Scientist: The target is gamma-glutamylcyclotransferase from Novosphingobium, possibly just one domain of it: MTGVRGRLFFFYGTLTHEHDNPTSAAAMRLLEPIGHGAVRGELRVVAHGAGWYPVLTPRRQGGWVQGWLYSPRQGFDRRILAQFDRYEEADRRWPEYRRKRVNVRIGVRRVLAEAYIHARALHPGLKRVPSGDFSAFVARCGAKSFASGTGKGARR

The starting binder is a nanobody: DVQLVESGGGLVQPGGSLRLSCAASGDMSSLNIVGWYRQAPGKQRELVATIIGRRVIEYADSVKGRFTISRDNAKNTVYLQMNSLRPEDTAVYYCNAYRQLRGRPSKDYWGQGTLVTVSS

Co-folded model of the target and the binder:
């Protein structure tokens, strides 16, 4: 993997490449959706404002967290990557998320991709979603996702 | 459906070169991932090289610097240029593609394979 253009991204919230979040929309246009994939781990959700946002804890065994694999388009560079980190608040002193490489199962293959991973201790406000499917969770609960563009839910 | 047909395999001496081709039936641009795998006798199939989307290329460590994958969407073809061949590169080489289907499960497609023999 060579530079930021050789990096794949895995997003596991309700974010699609069609969402209308102005803060993230320009950066998301520099990512090409490749396909639906999964990461071995645990999905939890946090209520925030009028919606939910998801967190991923990778595991070696157990269930699967569903999401989408993305590949950078022409124009994707370190400035764009920093915008994702800033948007996810992963560049803060005590972040809720850290950007880490995870193994994504897509079709018959496993690929390494960057994902925003839960970086804090588990607490009762983190509700487990056994299916690993954030979109299905939101649909079943009748709640809105707080779209932020990358699978992280609402801002404050 | 997508059909994949490999060609270009054969017998080559160590240090030699071969170029494998994989012709796809239909629009190559709809294939979200393309790649080459190989399987030597008695071994598991392993990734050799892959193109993910338009720009991300990955190689197995054992072939980096010697092999180059490319795709030509106008010709509906994926290539593997193999240089500095070694006896351990002897295997059946398979073309693979992945397409994310709207409204139904995604699918991987495989060619029939082409044999590469590197005689020591």
């Amino acid at each position: 993997m060579t530079g930021v253009r050789g990096r794949l991204f895995f997003f596991y919230g309700t974010l699609t490449h069609e969402h209308d979040n102005p803060t993230s929309a320009a950066a998301m246009r520099l990512l090409e959706p490749i396909g639906h994939g999964a990461v071995r781990g645990e999905l939890r959700v946090v209520a925030h404002g009028a919606g939910w946002y998801p967190v991923l804890t990778p595991r070696r065994q157990g269930g699967w967290v569903q999401g989408w694999l993305y590949s950078p388009r022409q124009g994707f560079d370190r400035r764009i990557l920093a915008q994702f980190d800033r948007y996810e608040e992963a560049d803060r002193r005590w972040p809720e998320y850290r950007r880490k490489r995870v193994n994504v199962r897509i079709g018959v293959r496993r690929v390494l991709a960057e994902a925003y991973i839960h970086a804090r201790a588990l607490h009762p406000g983190l509700k487990r979603v056994p299916s690993g499917d954030f979109s299905a969770f939101v649909a079943r609960c009748g709640a809105k996702s707080f779209a932020s563009g990358t699978g992280k839910g609402a801002r404050r | 459906d997508v059909q994949l047909v490999e060609s270009g395999g054969g017998l080559v001496q160590p240090g030699g070169s071969l170029r494998l081709s994989c012709a796809a039936s239909g629009d190559m641009s709809s294939l979200n991932i393309v790649g080459w795998y190989r399987q030597a006798p008695g071994k598991q199939r392993e990734l050799v090289a892959t193109i993910i989307g338009r720009r991300v290329i990955e190689y197995a460590d054992s072939v980096k610097g010697r092999f180059t994958i490319s795709r030509d969407n106008a010709k509906n073809t994926v290539y593997l240029q193999m240089n500095s061949l070694r006896p351990e590169d002897t295997a059946v080489y398979y073309c693979n593609a992945y397409r994310q289907l709207r409204g139904r499960p995604s699918k991987d497609y495989w060619g029939q394979g082409t044999l590469v023999t590197v005689s020591s």

Where does it sit?

Colleague: Across target strands carrying L8, E32 to H36, W68 and I106, and loops that include R5, R73, Q74 and G107 to R109. All three CDRs take part, and numbering is sequential along each chain. Every structure and outcome here is computed, and none is measured.

Scientist: What do R55A and V56L do? In CDR2, R55 lies against target Q74, near the like-charged R5, and V56 rests on target G6 and L8.

Colleague: Computed binding goes down. A55 has no lasting contact, while L56 keeps valine's partners. Binder R104 gains contacts with target H36 and D133, but these may not make up for the lost side chain at 55.

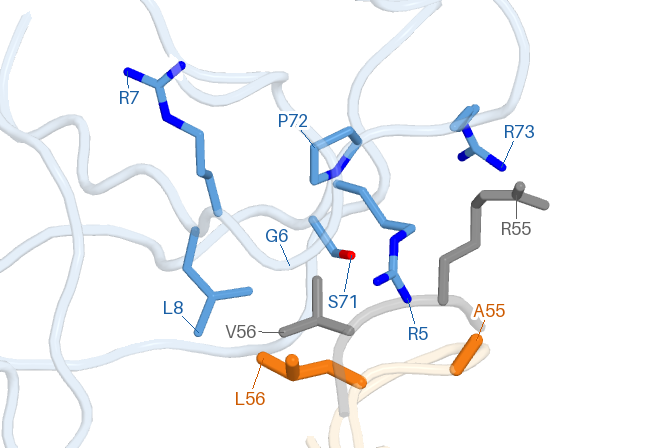
V56L and R55A near target R5, G6 and L8, with old side chains gray, new ones orange and target residues blue. In every panel, a dashed line is a polar contact in that particular model; the description keeps to bonds found in a majority of the models.

Scientist: And N32Y with R55S? N32, in CDR1, touches target I34 and hydrogen-bonds to its backbone, while R55 meets Q74.

Colleague: The predicted effect is negative. Y32 still touches I34 but loses the hydrogen bond, and S55 only grazes target R5. Either loss could outweigh a new salt bridge from binder R54 to target E32.

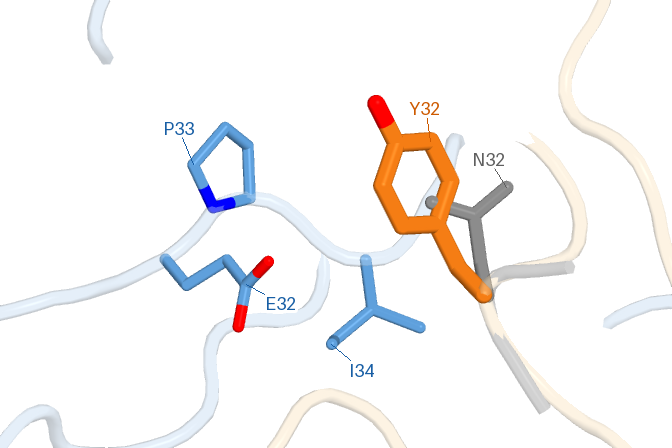
N32Y beside target E32, P33 and I34.

Scientist: What about E58Q, Y98H and D108L? E58 skims target M1 and L8. In CDR3, Y98 covers target I106 and G107, while D108 touches G107 and V108, hydrogen-bonds to the V108 backbone and forms a salt bridge with R109.

Colleague: Predicted affinity falls sharply. The variant cannot be placed reliably, so its contacts are unknown. Leucine cannot form that salt bridge, which is one possible cause.

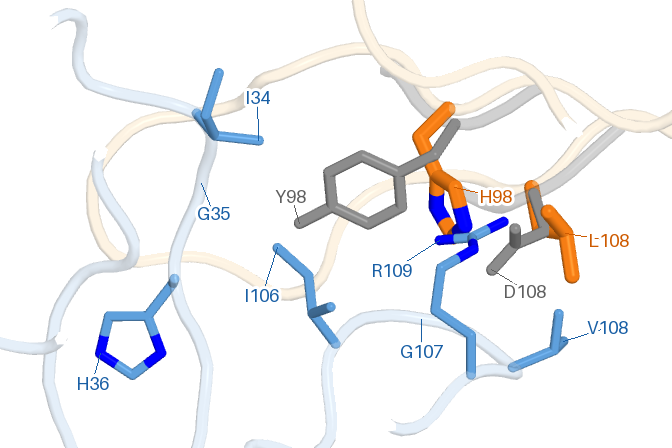
Y98H and D108L laid onto the earlier design's pose, near target I106 to R109.

Scientist: Suppose D108L comes with I52V and R54Y. Besides D108's link to R109, that involves I52, which nestles against target L8, I34 and V111, and R54, whose backbone hydrogen-bonds to target E32.

Colleague: This is predicted to destabilize the complex greatly, again with no trustworthy placement. Losing the aspartate is a shared suspect, though valine may also fill the hydrophobic patch less well.

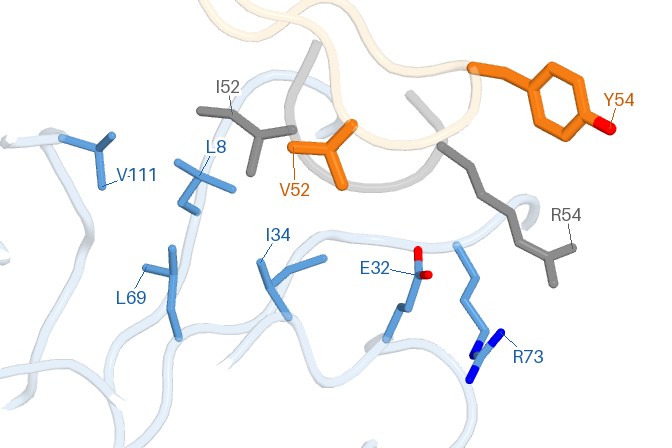
I52V and R54Y laid onto the earlier design's pose, near target L8, E32, I34 and V111.

Scientist: How do Y98W and D108N fare, at the positions facing target I106 to R109?

Colleague: Computed binding drops a long way, and the binder's position is uncertain. Asparagine keeps aspartate's shape without its charge, and tryptophan is bulkier than tyrosine. Either could matter.

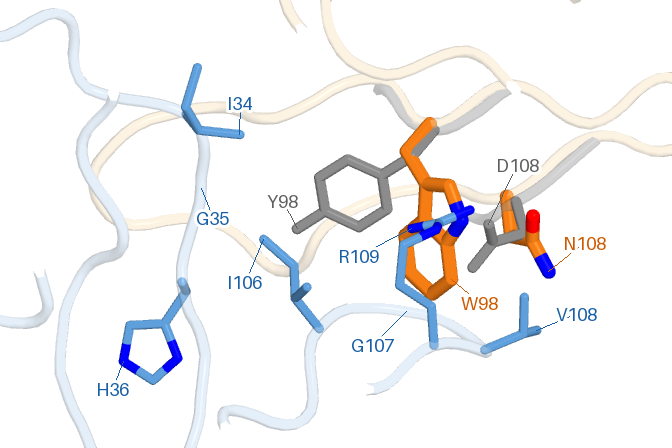
Y98W and D108N laid onto the earlier design's pose, near target I106 to R109.

Scientist: What of R55Y, R99Q and S106Y? R55 sits by target R5 and Q74, and the two CDR3 residues have no regular partner.

Colleague: Predicted affinity rises, making this the best design so far, and all three edits carry forward. Y55 spreads over target M1, R5 and P72 to Q74. Y106 reaches target G107, which D108 no longer touches, and Q99 stays free. A neutral ring plausibly suits this arginine-rich patch better than another positive charge, but its share of the gain is not isolated.

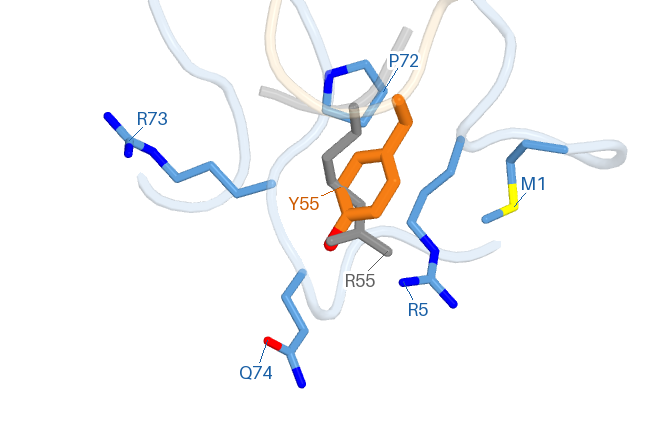
R55Y among target M1, R5, P72, R73 and Q74.

Scientist: From there, what do I52L, Y98M and D108E give? I52 contacts target L8 and V111, Y98 now spans G35, I106, G107 and R109, and D108 holds V108 and R109.

Colleague: A strongly negative predicted effect. L52 loses V111, and M98 loses both glycines. E108 touches V108 without the hydrogen bond or salt bridge, even as binder T50 gains a hydrogen bond to R109. Charge alone may not be enough at 108, since glutamate is longer.

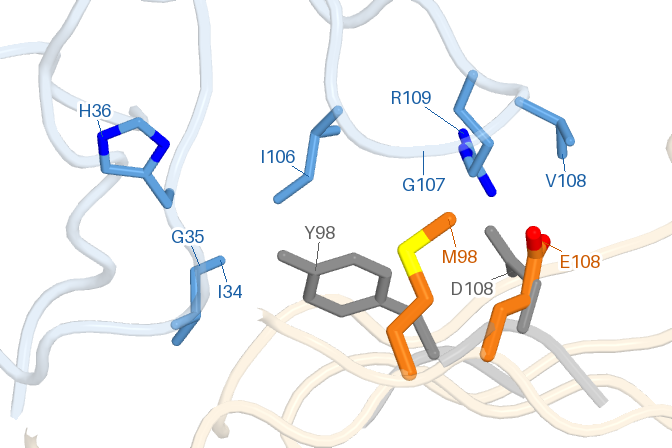
Y98M and D108E near target G35 and I106 to R109.

Scientist: And Y55D with D108Y, replacing the ring by target R5 and Q74 and the acid paired with target R109?

Colleague: Computed binding goes far down. D55 forms a salt bridge with R5 but gives up the ring's broad contact. Y108 keeps the hydrogen bond to V108, yet R109 leaves binder I33, N96 and Y98 for T50 and E58. That suggests D108 helps hold R109 in place.

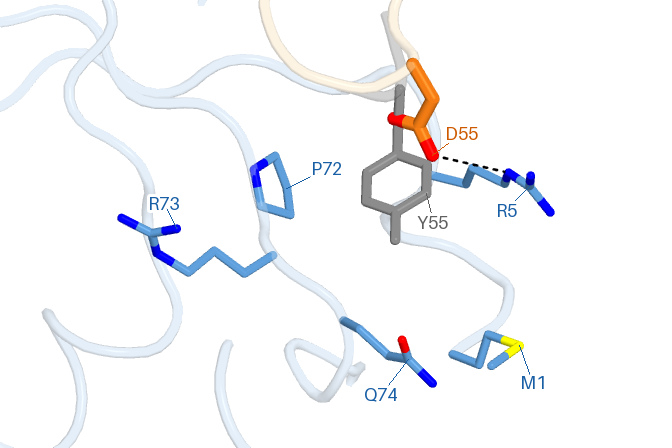
Y55D near target M1, R5 and Q74.

Scientist: What if those same residues, facing target R5 and R109, change through Y55H and D108L?

Colleague: The variant is predicted to destabilize the complex severely. H55 only brushes its patch, and L108 merely touches target V108. R109 again parts from binder I33, N96 and Y98, which fits the same inference.

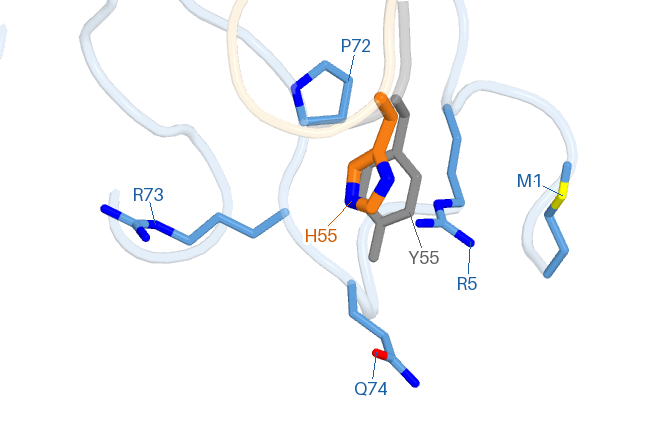
Y55H near target R5, P72 and Q74.

Scientist: How about R54E and V56T? R54 now only skims target E32, S71 and Q74, and V56 lies on G6 and L8.

Colleague: Predicted affinity is essentially unchanged, so neither edit is kept. T56 retains both contacts, probably because it is shaped like valine. E54 hydrogen-bonds to E32 through its backbone but brings like charges together, and Y55 loses target R5 and P72.

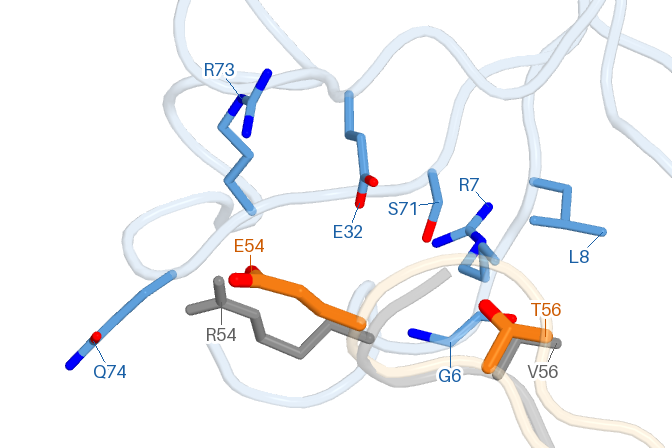
V56T and R54E near target G6, L8 and E32.

Scientist: And R54Y, Y55F and D108A? R54 is marginal, Y55 covers the patch around target Q74, and D108 binds V108 and R109.

Colleague: Computed binding falls steeply, and no dependable pose emerges. Alanine removes the carboxylate, so this says little about whether Y55 needs its hydroxyl.

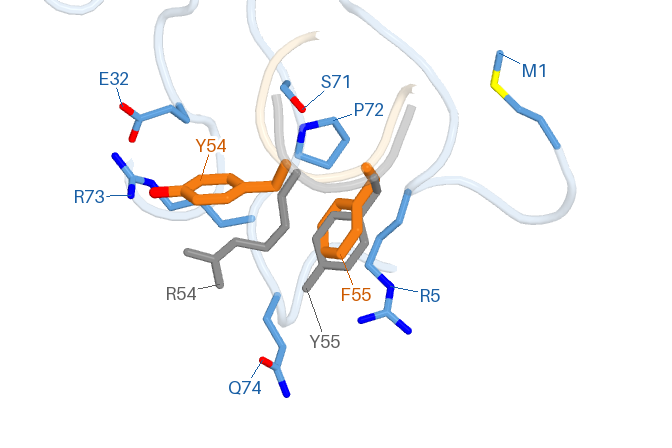
Y55F and R54Y near target R5, E32 and Q74.

Scientist: What happens with R54E and Q100R? R54 grazes target E32, while Q100, in CDR3, rests on target G35 and W68 and hydrogen-bonds to the H36 backbone.

Colleague: The predicted effect is positive, and both edits join the best design so far. R100 keeps G35 and W68 but hydrogen-bonds to the P33 backbone instead. Binder R104 gains target H36 and a salt bridge with D133, Y55 loses P72, and E54 remains peripheral. R54E brought no gain alongside V56T, so arginine's reach at 100 may be what helps.

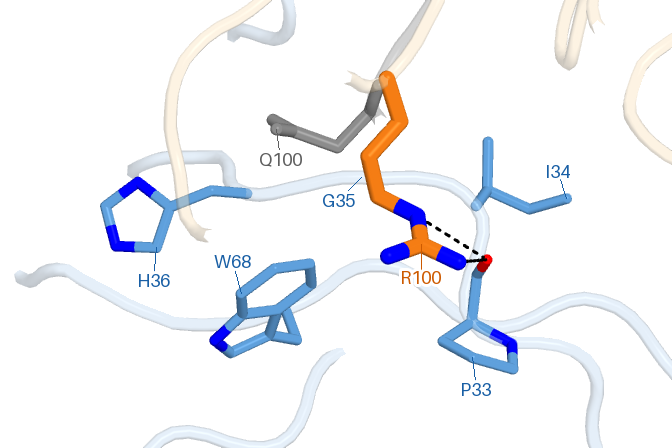
Q100R near target P33, G35, H36 and W68.

Scientist: What about G53D, Y98F and G103H? G53 lightly touches target E32, I34 and S71, Y98 spans G35 and I106 to R109, and G103 skims W68.

Colleague: Predicted affinity plunges, with no reliable placement to explain why. Y98 may need its hydroxyl, the glycines may leave no room for side chains, or D53 may repel E32.

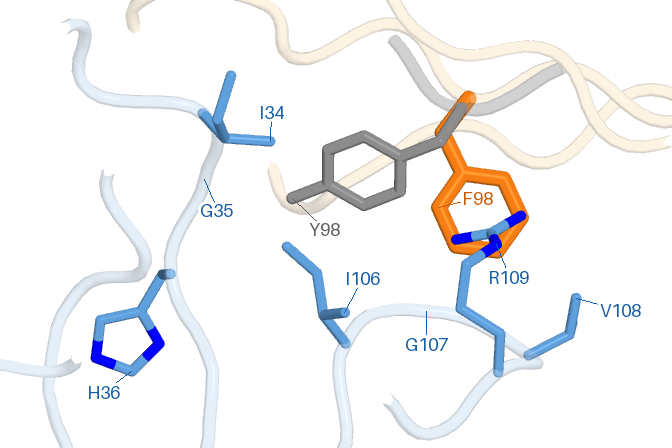
Y98F laid onto the earlier design's pose, near target G35, I106 and R109.

Scientist: And E54R, R100Q and P105D? E54 grazes target E32 and S71, R100 meets P33, G35 and W68, and P105 has no consistent contact.

Colleague: Computed binding stays about level, and the edits are not kept. Q100 regains the H36 backbone, Y55 regains P72, R54 stays marginal and D105 finds no partner. Undoing both earlier edits costs little here, so either their benefit is modest or D105 compensates in a way the contacts don't show.

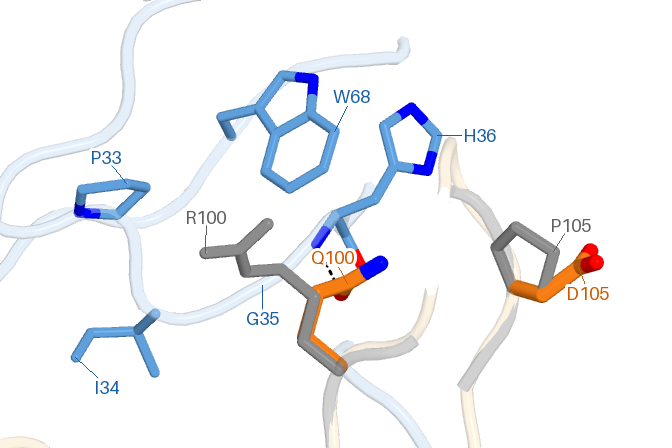
R100Q and P105D, with target P33 to H36 and W68.

Scientist: What do N32G, V56T and Y98L do? N32 lies on target I34, V56 on G6 and L8, and Y98 on G35, I106, G107 and R109.

Colleague: The predicted effect is heavily negative. G32 hardly reaches I34, and L98 keeps only I106. T56 hydrogen-bonds to the G6 backbone and R100 gains a salt bridge with target E32, but I52, Y55 and R100 each lose a contact. V56T seemed tolerated earlier, so the smaller residues at 32 and 98 are likelier causes.

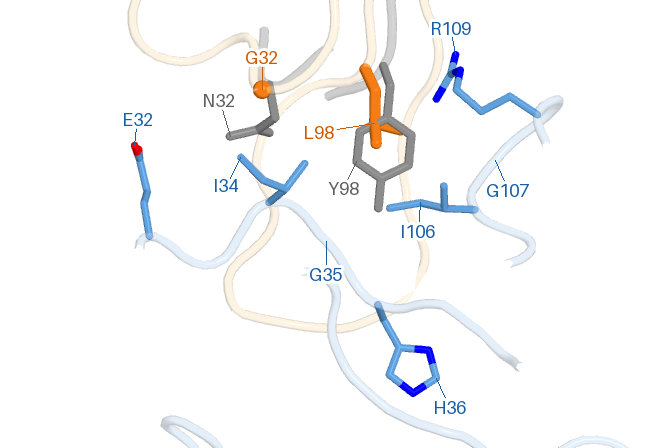
Y98L and N32G near target I34, G35, I106 and R109.

Scientist: Which design comes out best overall?

Colleague: The one with R54E, R55Y, R99Q, Q100R and S106Y. Its computed binding is far above the start's, and its interface is confidently predicted: DVQLVESGGGLVQPGGSLRLSCAASGDMSSLNIVGWYRQAPGKQRELVATIIGEYVIEYADSVKGRFTISRDNAKNTVYLQMNSLRPEDTAVYYCNAYQRLRGRPYKDYWGQGTLVTVSS

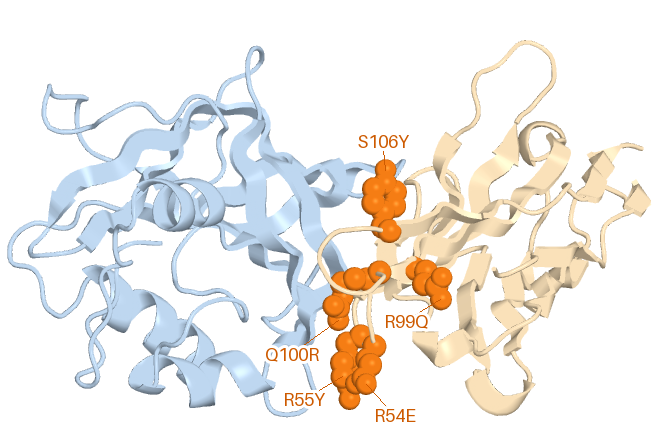
The whole final complex, with the target pale blue, the binder pale orange and changed side chains as orange spheres.

Scientist: So what does this target want from a binder?

Colleague: The predictions favor D108 and Y98, which surround target R109 together with I33 and N96. Every variant altering either loses heavily, though neither is ever changed alone. They also favor hydrophobic I33 and I52 against target I34, N32 beside it, a valine-sized residue at 56 on L8, and W110 on V108.

Around that core, they favor tyrosine at 55 by target R73 and Q74, tyrosine at 106 over G107, arginine or glutamine at 100 over W68, and R104 reaching E18, H36 and D133. Position 54 appears to accept either charge. They argue against small side chains at 55, against replacing N32, and above all against disturbing D108 or Y98, even conservatively.